Engineering a nanobody against a DUF3052 domain-containing protein

The target is a DUF3052 domain-containing protein from the Terrabacteria group: MDASVIKKLQFKSGTKAAVLNAPPGYVDESIPVSESLTGAAGQSLDFVQVFVRNAGDLARVIPEVQKALKHDGLLWISYPKGSSKVKTDLNRDILWKEMEQYHLLGVSLVSIDETWSAMRFRPADKVGSSP

The starting nanobody, numbered sequentially along its chain, is: ELQLVESGGGLVQAGGSLTVSCAASGRTSSIYAMGWSRQAPGKERELVAGISRSGTKFYADTVKGRFTISRDNAKNTLYLQMNSLKPEDTAMYYCAAIVFTDDDVLSAYWGQGTQVTVSG

Here is the predicted structure of the unmutated complex.
């Protein structure tokens, strides 16, 4: 995760953070993030980024993320761009729809690199409260 | 350009019912969710109810069981049926929409609001 990505994702110094299923080289030792949710029970995390390659990944991971992340903490779901060579059943519209079952609504979309996009999700009760 | 116009507000007695409507026009095919927020004098705007493109409904805890959100896609019109109204429900009610633009930018659009006043 480089400096431009840190800024796009609103990642701040001192953040209790996890980055899950990241591609090789994305997380390096200079960035203080966990690569698992171990020890994050009780919604203690401020930030979670999850790399998913298909809709099945969401079902496996999002319930556990919701247990670990603070209510309205920063949640980013990264998925392969349509222009990438990564095989996926996800795109912007499918991801947005799939997250509704968790009462999470997409509110921002950024590019991570040529392969990956990231969408920020918030609890539905928070989305209409701040124009 | 997406435009949202609220109507149906008014004065109602406590315990009564009222329906507010939001007519959407323009780029309505790009709407991913619509909803109602409200703002009472001296308070922050708060979410009341929302409905996604797929029809999933969301409600604030303060209105669950009393308010019902619905949408008529043929008329591009959003409704909020408000039952068992309380003086605390008095507020300006705003329609909102979440839209992806052609450049993958998420934007929120707001109407001008319709006043609901609950007396008694």
């Amino acid at each position: 995760m480089d400096a431009s990505v840190i800024k796009k994702l609103q990642f701040k110094s001192g953040t209790k953070a996890a980055v899950l299923n990241a591609p090789p080289g994305y997380v390096d030792e200079s960035i203080p993030v966990s690569e698992s949710l171990t020890g994050a029970a009780g919604q203690s995390l401020d930030f979670v980024q999850v790399f998913v390659r298909n809709a099945g990944d969401l079902a496996r991971v999002i319930p556990e993320v919701q247990k670990a992340l603070k209510h309205d903490g920063l949640l980013w779901i990264s998925y392969p761009k349509g222009s990438s060579k990564v095989k996926t059943d996800l795109n912007r519209d499918i991801l947005w729809k799939e997250m509704e079952q968790y009462h999470l609504l997409g509110v921002s979309l950024v590019s991570i690199d040529e392969t990956w996009s990231a969408m920020r999700f918030r609890p539905a009760d928070k989305v209409g409260s701040s124009p | 350009e997406l435009q949202l116009v609220e109507s149906g507000g008014g004065l109602v007695q406590a315990g009564g019912s009222l329906t507010v409507s939001c007519a959407a026009s323009g780029r309505t095919s790009s709407i991913y969710a619509m909803g109602w927020s409200r703002q009472a004098p001296g308070k922050e705007r708060e979410l009341v109810a929302g409905i996604s493109r797929s029809g999933t409904k969301f409600y604030a805890d303060t209105v669950k069981g009393r308010f019902t959100i619905s949408r008529d896609n043929a008329k591009n019109t959003l409704y909020l049926q408000m039952n068992s109204l309380k003086p605390e429900d008095t507020a300006m009610y705003y329609c909102a929409a979440i839209v992806f633009t052609d450049d993958d930018v998420l934007s929120a659009y707001w109407g001008q609001g319709t006043q609901v006043t609950v007396s008694g």

All structures and effects on binding described here are computed predictions, plausible perhaps, but not measured.

1. All told, the T56R variant is predicted to bind the target much more weakly than the starting design. In the binder's CDR2 loop, Thr56 hydrogen bonds to target Glu100, whereas the arginine variant has no reliable placement on the target. Arginine might seem a natural partner for glutamate, but opposite charges do not guarantee a fit, and the contacts leave the size of the loss unexplained. The starting design remains the current lead.

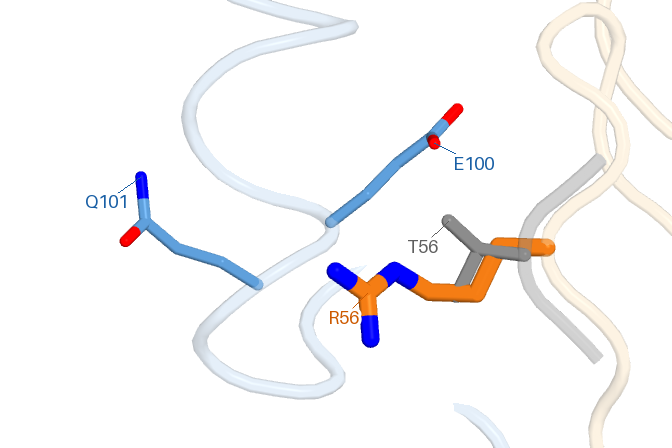
T56R is shown near target Glu100 and Gln101, with the old side chain gray, the new one orange and target residues blue. Only one of the repeated predictions is pictured each time, with dashes for its possible hydrogen bonds; the discussion ignores those that don't recur across predictions.

2. For F58Y, the predicted change in binding is a large decrease. Phe58 of CDR2 rests against target His103, Leu105 and Ala124, and with tyrosine the arrangement of the complex becomes uncertain. The added hydroxyl may be awkward to accommodate as this particular design sits on the target. The edit is dropped.

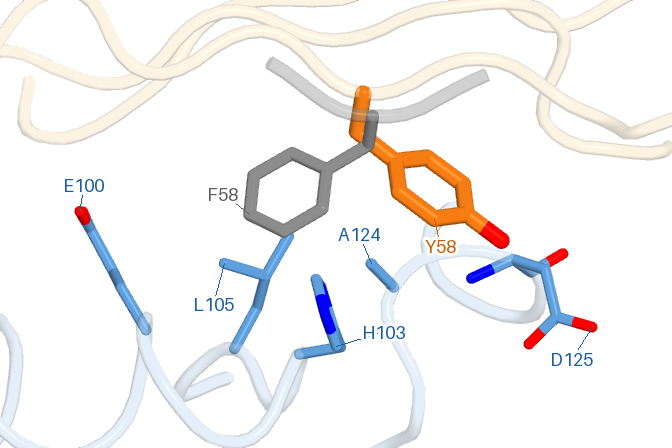
F58Y is shown with target Glu100, His103, Leu105, Ala124 and Asp125.

3. As far as binding the target goes, F100E is predicted to be detrimental. The binder's Phe100, in CDR3, lies against target Arg92, Trp96, Leu109 and Met119, while the glutamate variant yields no dependable complex. Despite the nearby arginine, this patch is largely hydrophobic and probably suits an aromatic ring better than a carboxylate, which is costly to remove from water. Phenylalanine stays.

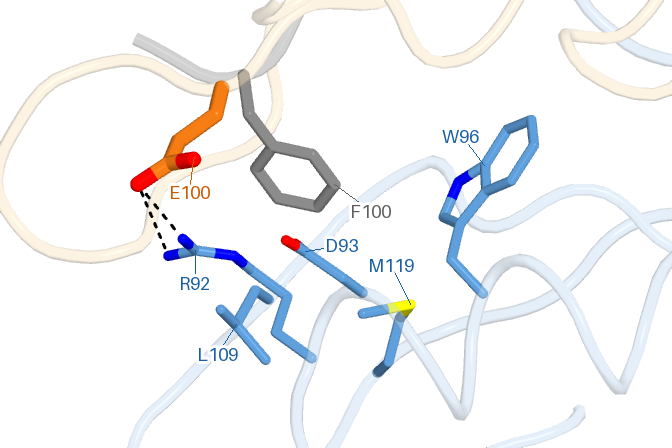
F100E is shown with target Arg92, Asp93, Trp96, Leu109 and Met119.

4. Overall, the Y32A+S52T+D103E candidate is predicted to bind much more strongly. In CDR1, Ala32 gives up the tyrosine's hydrogen bonds to target Arg92 and Asp93 but still touches Trp96. In CDR2, Thr52 keeps the serine's contact with target Trp96 and hydrogen bond to Glu100, and adds packing against that glutamate. In CDR3, Glu103 makes a backbone hydrogen bond to target Arg92, where aspartate had no lasting contact. Meanwhile, binder Phe100 leaves target Leu109 and Met119, and binder Asp104 loses its salt bridge to target Arg92. The loops may settle better around the target helix, though no single edit can be credited. This candidate becomes the current lead.

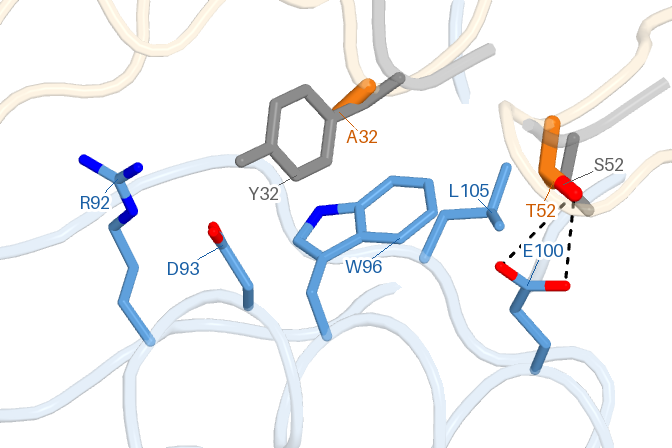
S52T and Y32A are shown with target Arg92, Asp93, Trp96, Glu100 and Leu105.

5. For T52F+R53Y+E103L, the computed effect on binding is a large decrease. In the current lead, Thr52 engages target Trp96 and Glu100, its CDR2 neighbor Arg53 grazes target Asp93, and Glu103 has its backbone bond to target Arg92. The candidate cannot be positioned with confidence. A bulky phenylalanine without a hydroxyl plausibly fits poorly in place of threonine, but the other edits may contribute. None is kept.

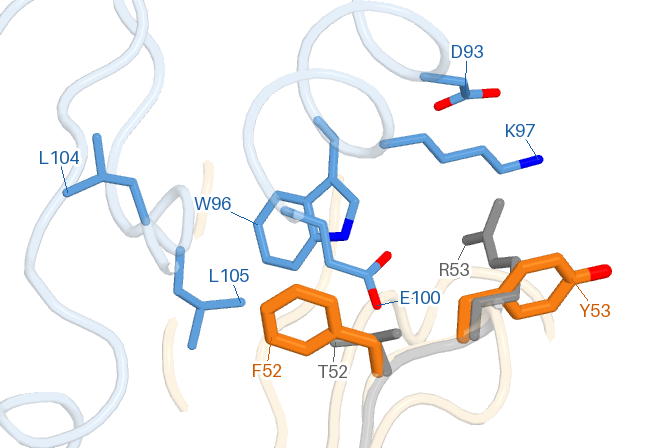
T52F and R53Y are shown with target Asp93, Trp96, Lys97 and Glu100.

6. In terms of binding, T56N+F100D+D104V is expected to be strongly detrimental. Beforehand, binder Thr56 bonds to target Glu100, binder Phe100 leans on target Arg92 and Trp96, and binder Asp104 skims target Leu109, Val110 and Ser117. Afterward, the complex is too uncertain to interpret. Replacing the ring with an acid echoes F100E and is a likely cause, although it is not isolated here. The current lead stands.

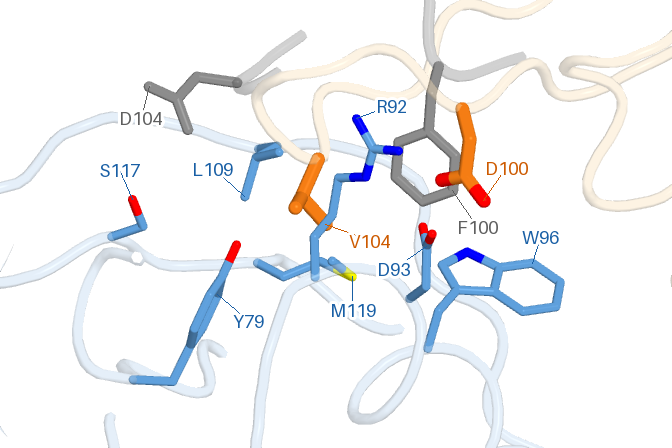
D104V and F100D, overlaid on the earlier design's pose, are shown with target Arg92, Trp96, Leu109, Ser117 and Met119.

7. All told, the S54G variant is modelled as binding far more weakly. Ser54 of CDR2 sits against target Lys97 and hydrogen bonds to target Glu100, while glycine makes no persistent contact. The loss of a hydroxyl donor to the carboxylate probably matters, and glycine may also loosen the loop. Serine is retained.

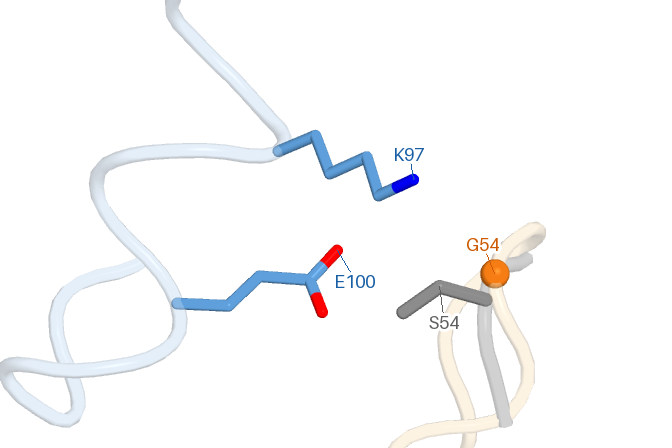
S54G is shown with target Lys97 and Glu100.

8. For V105G, the predicted change in binding is an increase. Valine and glycine at this CDR3 position both only brush target Leu109, so the differences lie elsewhere. Binder Asp104 gains a hydrogen bond to target Ser117, binder Glu103 loses its backbone bond to target Arg92, and framework Arg45 and Trp110 part from target Pro131. Removing a branched side chain may free the loop to present Asp104 more favorably. This candidate becomes the current lead.

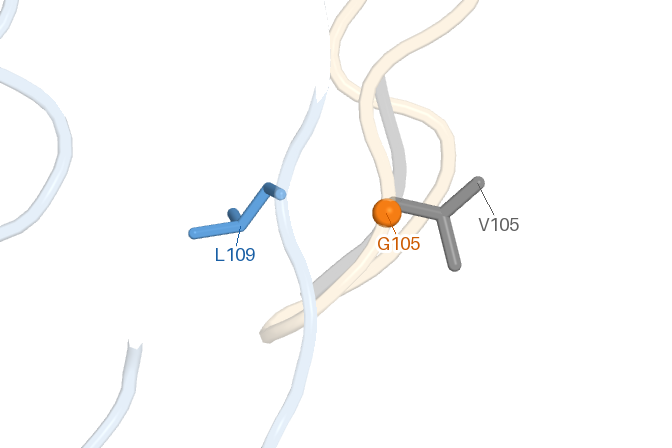
V105G is shown beside target Leu109.

9. As far as binding goes, S54K+I98N+D104H is predicted to be very harmful. Binder Lys54 lacks the serine's bond to target Glu100 and lies against the like-charged target Lys97. In CDR3, Asn98 keeps faint contacts with target Gly106, Val107 and Val127 but loses the isoleucine's light touch on Trp96. Binder His104 still bonds to target Ser117, yet replaces the salt bridge to target Lys81 with simple packing. Poorer charge matching at two sites is a reasonable explanation, and the edits are discarded.

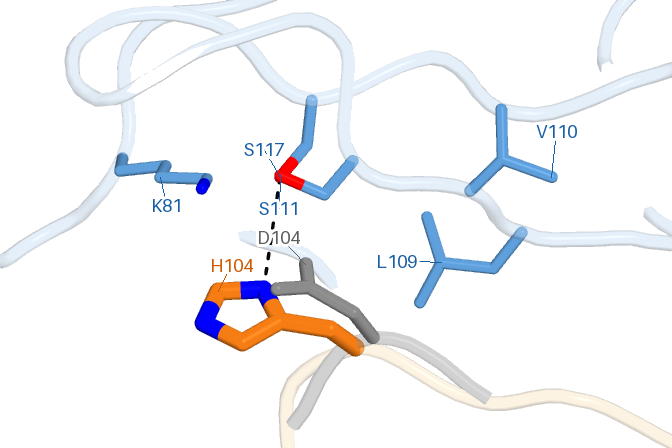
D104H is shown with target Lys81, Leu109, Val110, Ser111 and Ser117.

10. Taken as a whole, the D102E+E103M+G105I candidate is expected to bind much more weakly. All three CDR3 positions disengage: 102 loses a backbone hydrogen bond to target Arg92, 103 its glancing contacts with target Arg92 and Leu109, and 105 its brush with that leucine. Binder Asp104 trades its bond to target Ser117 for a salt bridge with Arg92. Isoleucine, branched like valine, may undo the loop shape that glycine allows, though its share is unknown. The current lead is unchanged.

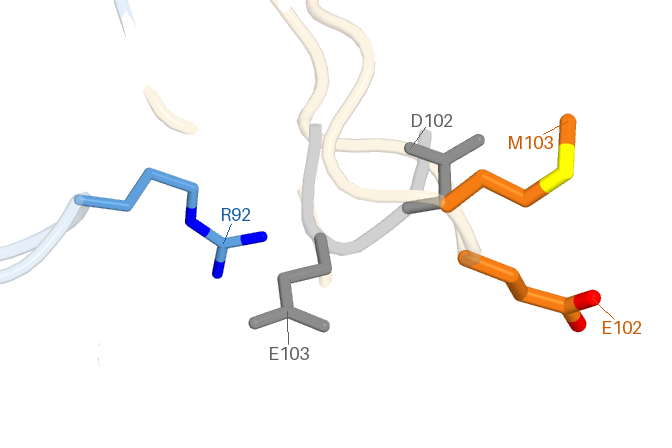
D102E and E103M are shown with target Arg92.

11. For F58Y, now made in the current lead, the computed change in binding is essentially none. Binder Tyr58 keeps the phenylalanine's contact with target Ala124 but not Leu105. Hydrogen bonds from binder Thr56 to target Glu100 and from binder Asp104 to target Ser117 disappear. In apparent compensation, binder Thr101 and Gly105 gain backbone bonds to target Arg92, and binder Phe100 meets target Asp93. Comparison with candidate 2 shows that an edit's effect can depend on the surrounding sequence. The edit is not adopted.

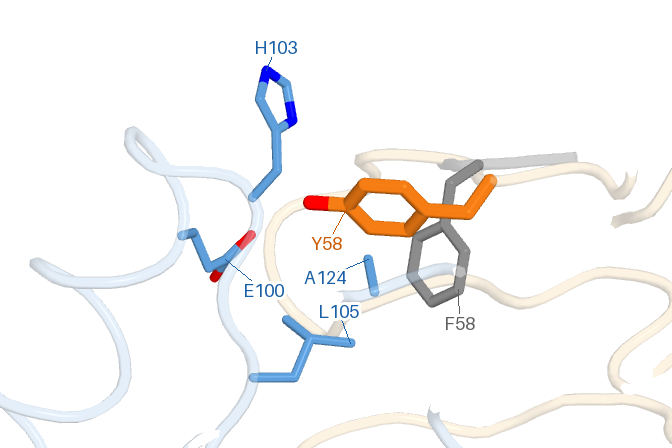
F58Y is shown with target Glu100, His103, Leu105 and Ala124.

12. Where binding is concerned, T56K is predicted to be about neutral. Binder Lys56 lies against target Glu100 in place of the threonine's hydrogen bond. That bond therefore seems dispensable in this design, and positive charge alone is unlikely to explain the result for T56R, which differs in both side chain and background. The current lead keeps threonine.

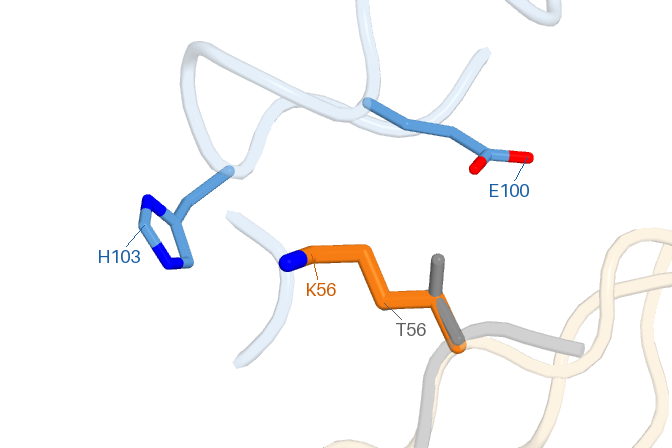
T56K is shown with target Glu100 and His103.

13. All told, the F100W+D104T+L106Y variant is predicted to bind far more weakly. Binder Trp100 stays on target Arg92 but exchanges Trp96 for Asp93. Binder Thr104 replaces the links to target Lys81 and Ser117 with a hydrogen bond between its backbone and that of target Leu109. Also in CDR3, Leu106 covers target Gly106, Val107, Ser108 and Met119, whereas tyrosine leaves Ser108 and reaches Arg92 and Trp96. Binder Asp102 loses its backbone bond to target Arg92 as well. Two enlarged side chains may compete for the same space, or the lost salt bridge may dominate. All three edits are set aside.

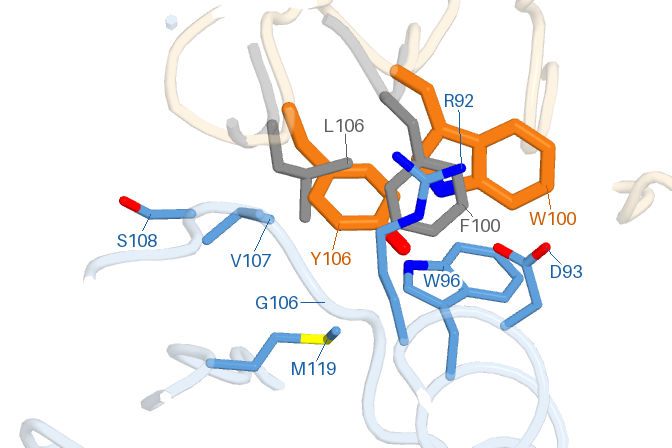
L106Y and F100W are shown with target Arg92, Asp93, Trp96, Gly106, Val107, Ser108 and Met119.

14. For A108I, the modelled change in binding is an increase. Ala108 of CDR3 has no regular contact with the target, while isoleucine just reaches target Val127. A larger hydrophobic group may shelter that valine or support the loop, although so light a contact explains the gain only in part. The edit joins the current lead.

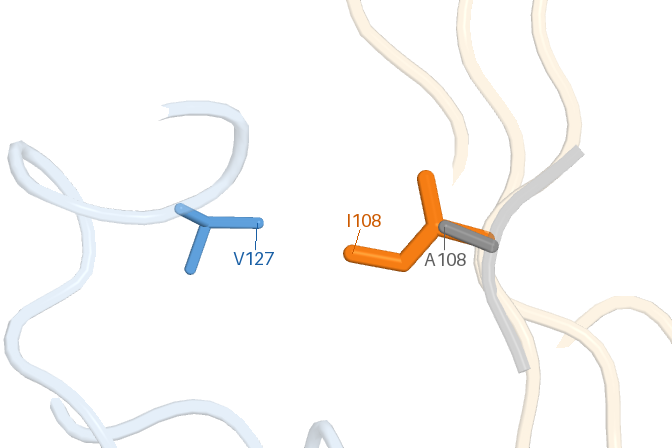
A108I is shown beside target Val127.

15. As far as binding the target goes, L106Q is predicted to be strongly detrimental. Glutamine holds none of the leucine's contacts with target Gly106, Val107, Ser108 and Met119, and binder Asp102 and Asp104 lose their respective bonds to target Arg92 and Ser117. New contacts from binder Ser37 and Leu47 to target Gly128, and from binder Ile98 to target Val127, do not compensate. A polar amide probably cannot anchor CDR3 on this largely nonpolar surface, and leucine stays.

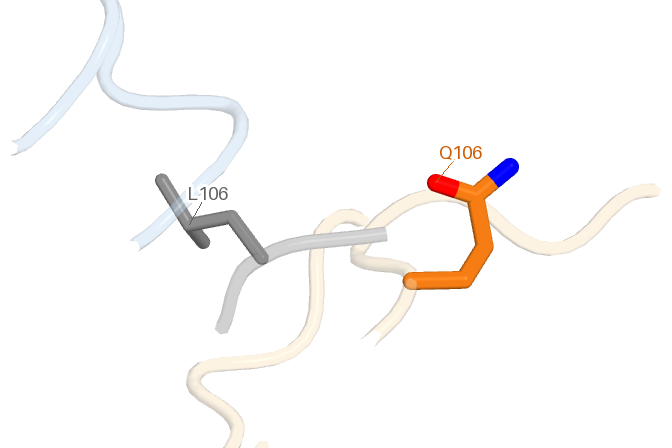
L106Q is shown with the old binder overlaid on the new pose and no target residue near enough to draw.

The best design is candidate 14, which carries Y32A+S52T+D103E+V105G+A108I. Its interface is modelled with confidence, and it is predicted to bind much more strongly than the starting nanobody.

Its sequence is: ELQLVESGGGLVQAGGSLTVSCAASGRTSSIAAMGWSRQAPGKERELVAGITRSGTKFYADTVKGRFTISRDNAKNTLYLQMNSLKPEDTAMYYCAAIVFTDEDGLSIYWGQGTQVTVSG

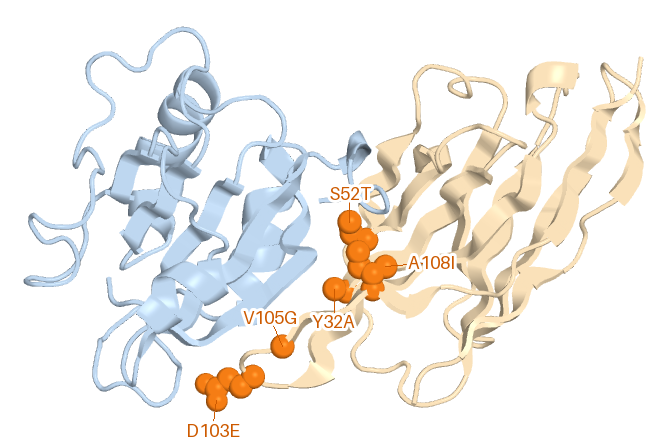
The final complex is shown with the target pale blue, the binder pale orange and side chains that differ from the start as orange spheres.

The predictions favor a binder that grips both the target helix bearing Arg92, Trp96 and Glu100 and the adjoining strands. Target Trp96 is surrounded by binder Ala32, Ala33, Thr52, Ile98 and Phe100, a mix of small and hydrophobic side chains. Target Glu100 takes hydrogen bonds from the small hydroxyl residues at binder positions 52, 54 and 56. Of these, Ser54 has the clearest support, while position 56 can tolerate lysine.

On the strands, the predictions favor leucine at binder position 106 and an aromatic ring at 58, with phenylalanine safer than tyrosine. Aspartate at binder position 104 complements target Lys81 and Ser117, apparently helped by glycine at 105, and isoleucine is preferred to alanine at 108. Binder Asp102 adds a backbone bond to target Arg92, and framework Leu47 and Trp110 meet target Asp125 and Gly128.

The clearest things to avoid, by these predictions, are an acid at binder position 100, a polar amide at 106 and loss of the hydroxyl at 54. Extra bulk at 52, 100 or 106 and removal of the charge at 104 also look unfavorable, but that evidence comes only from combined edits.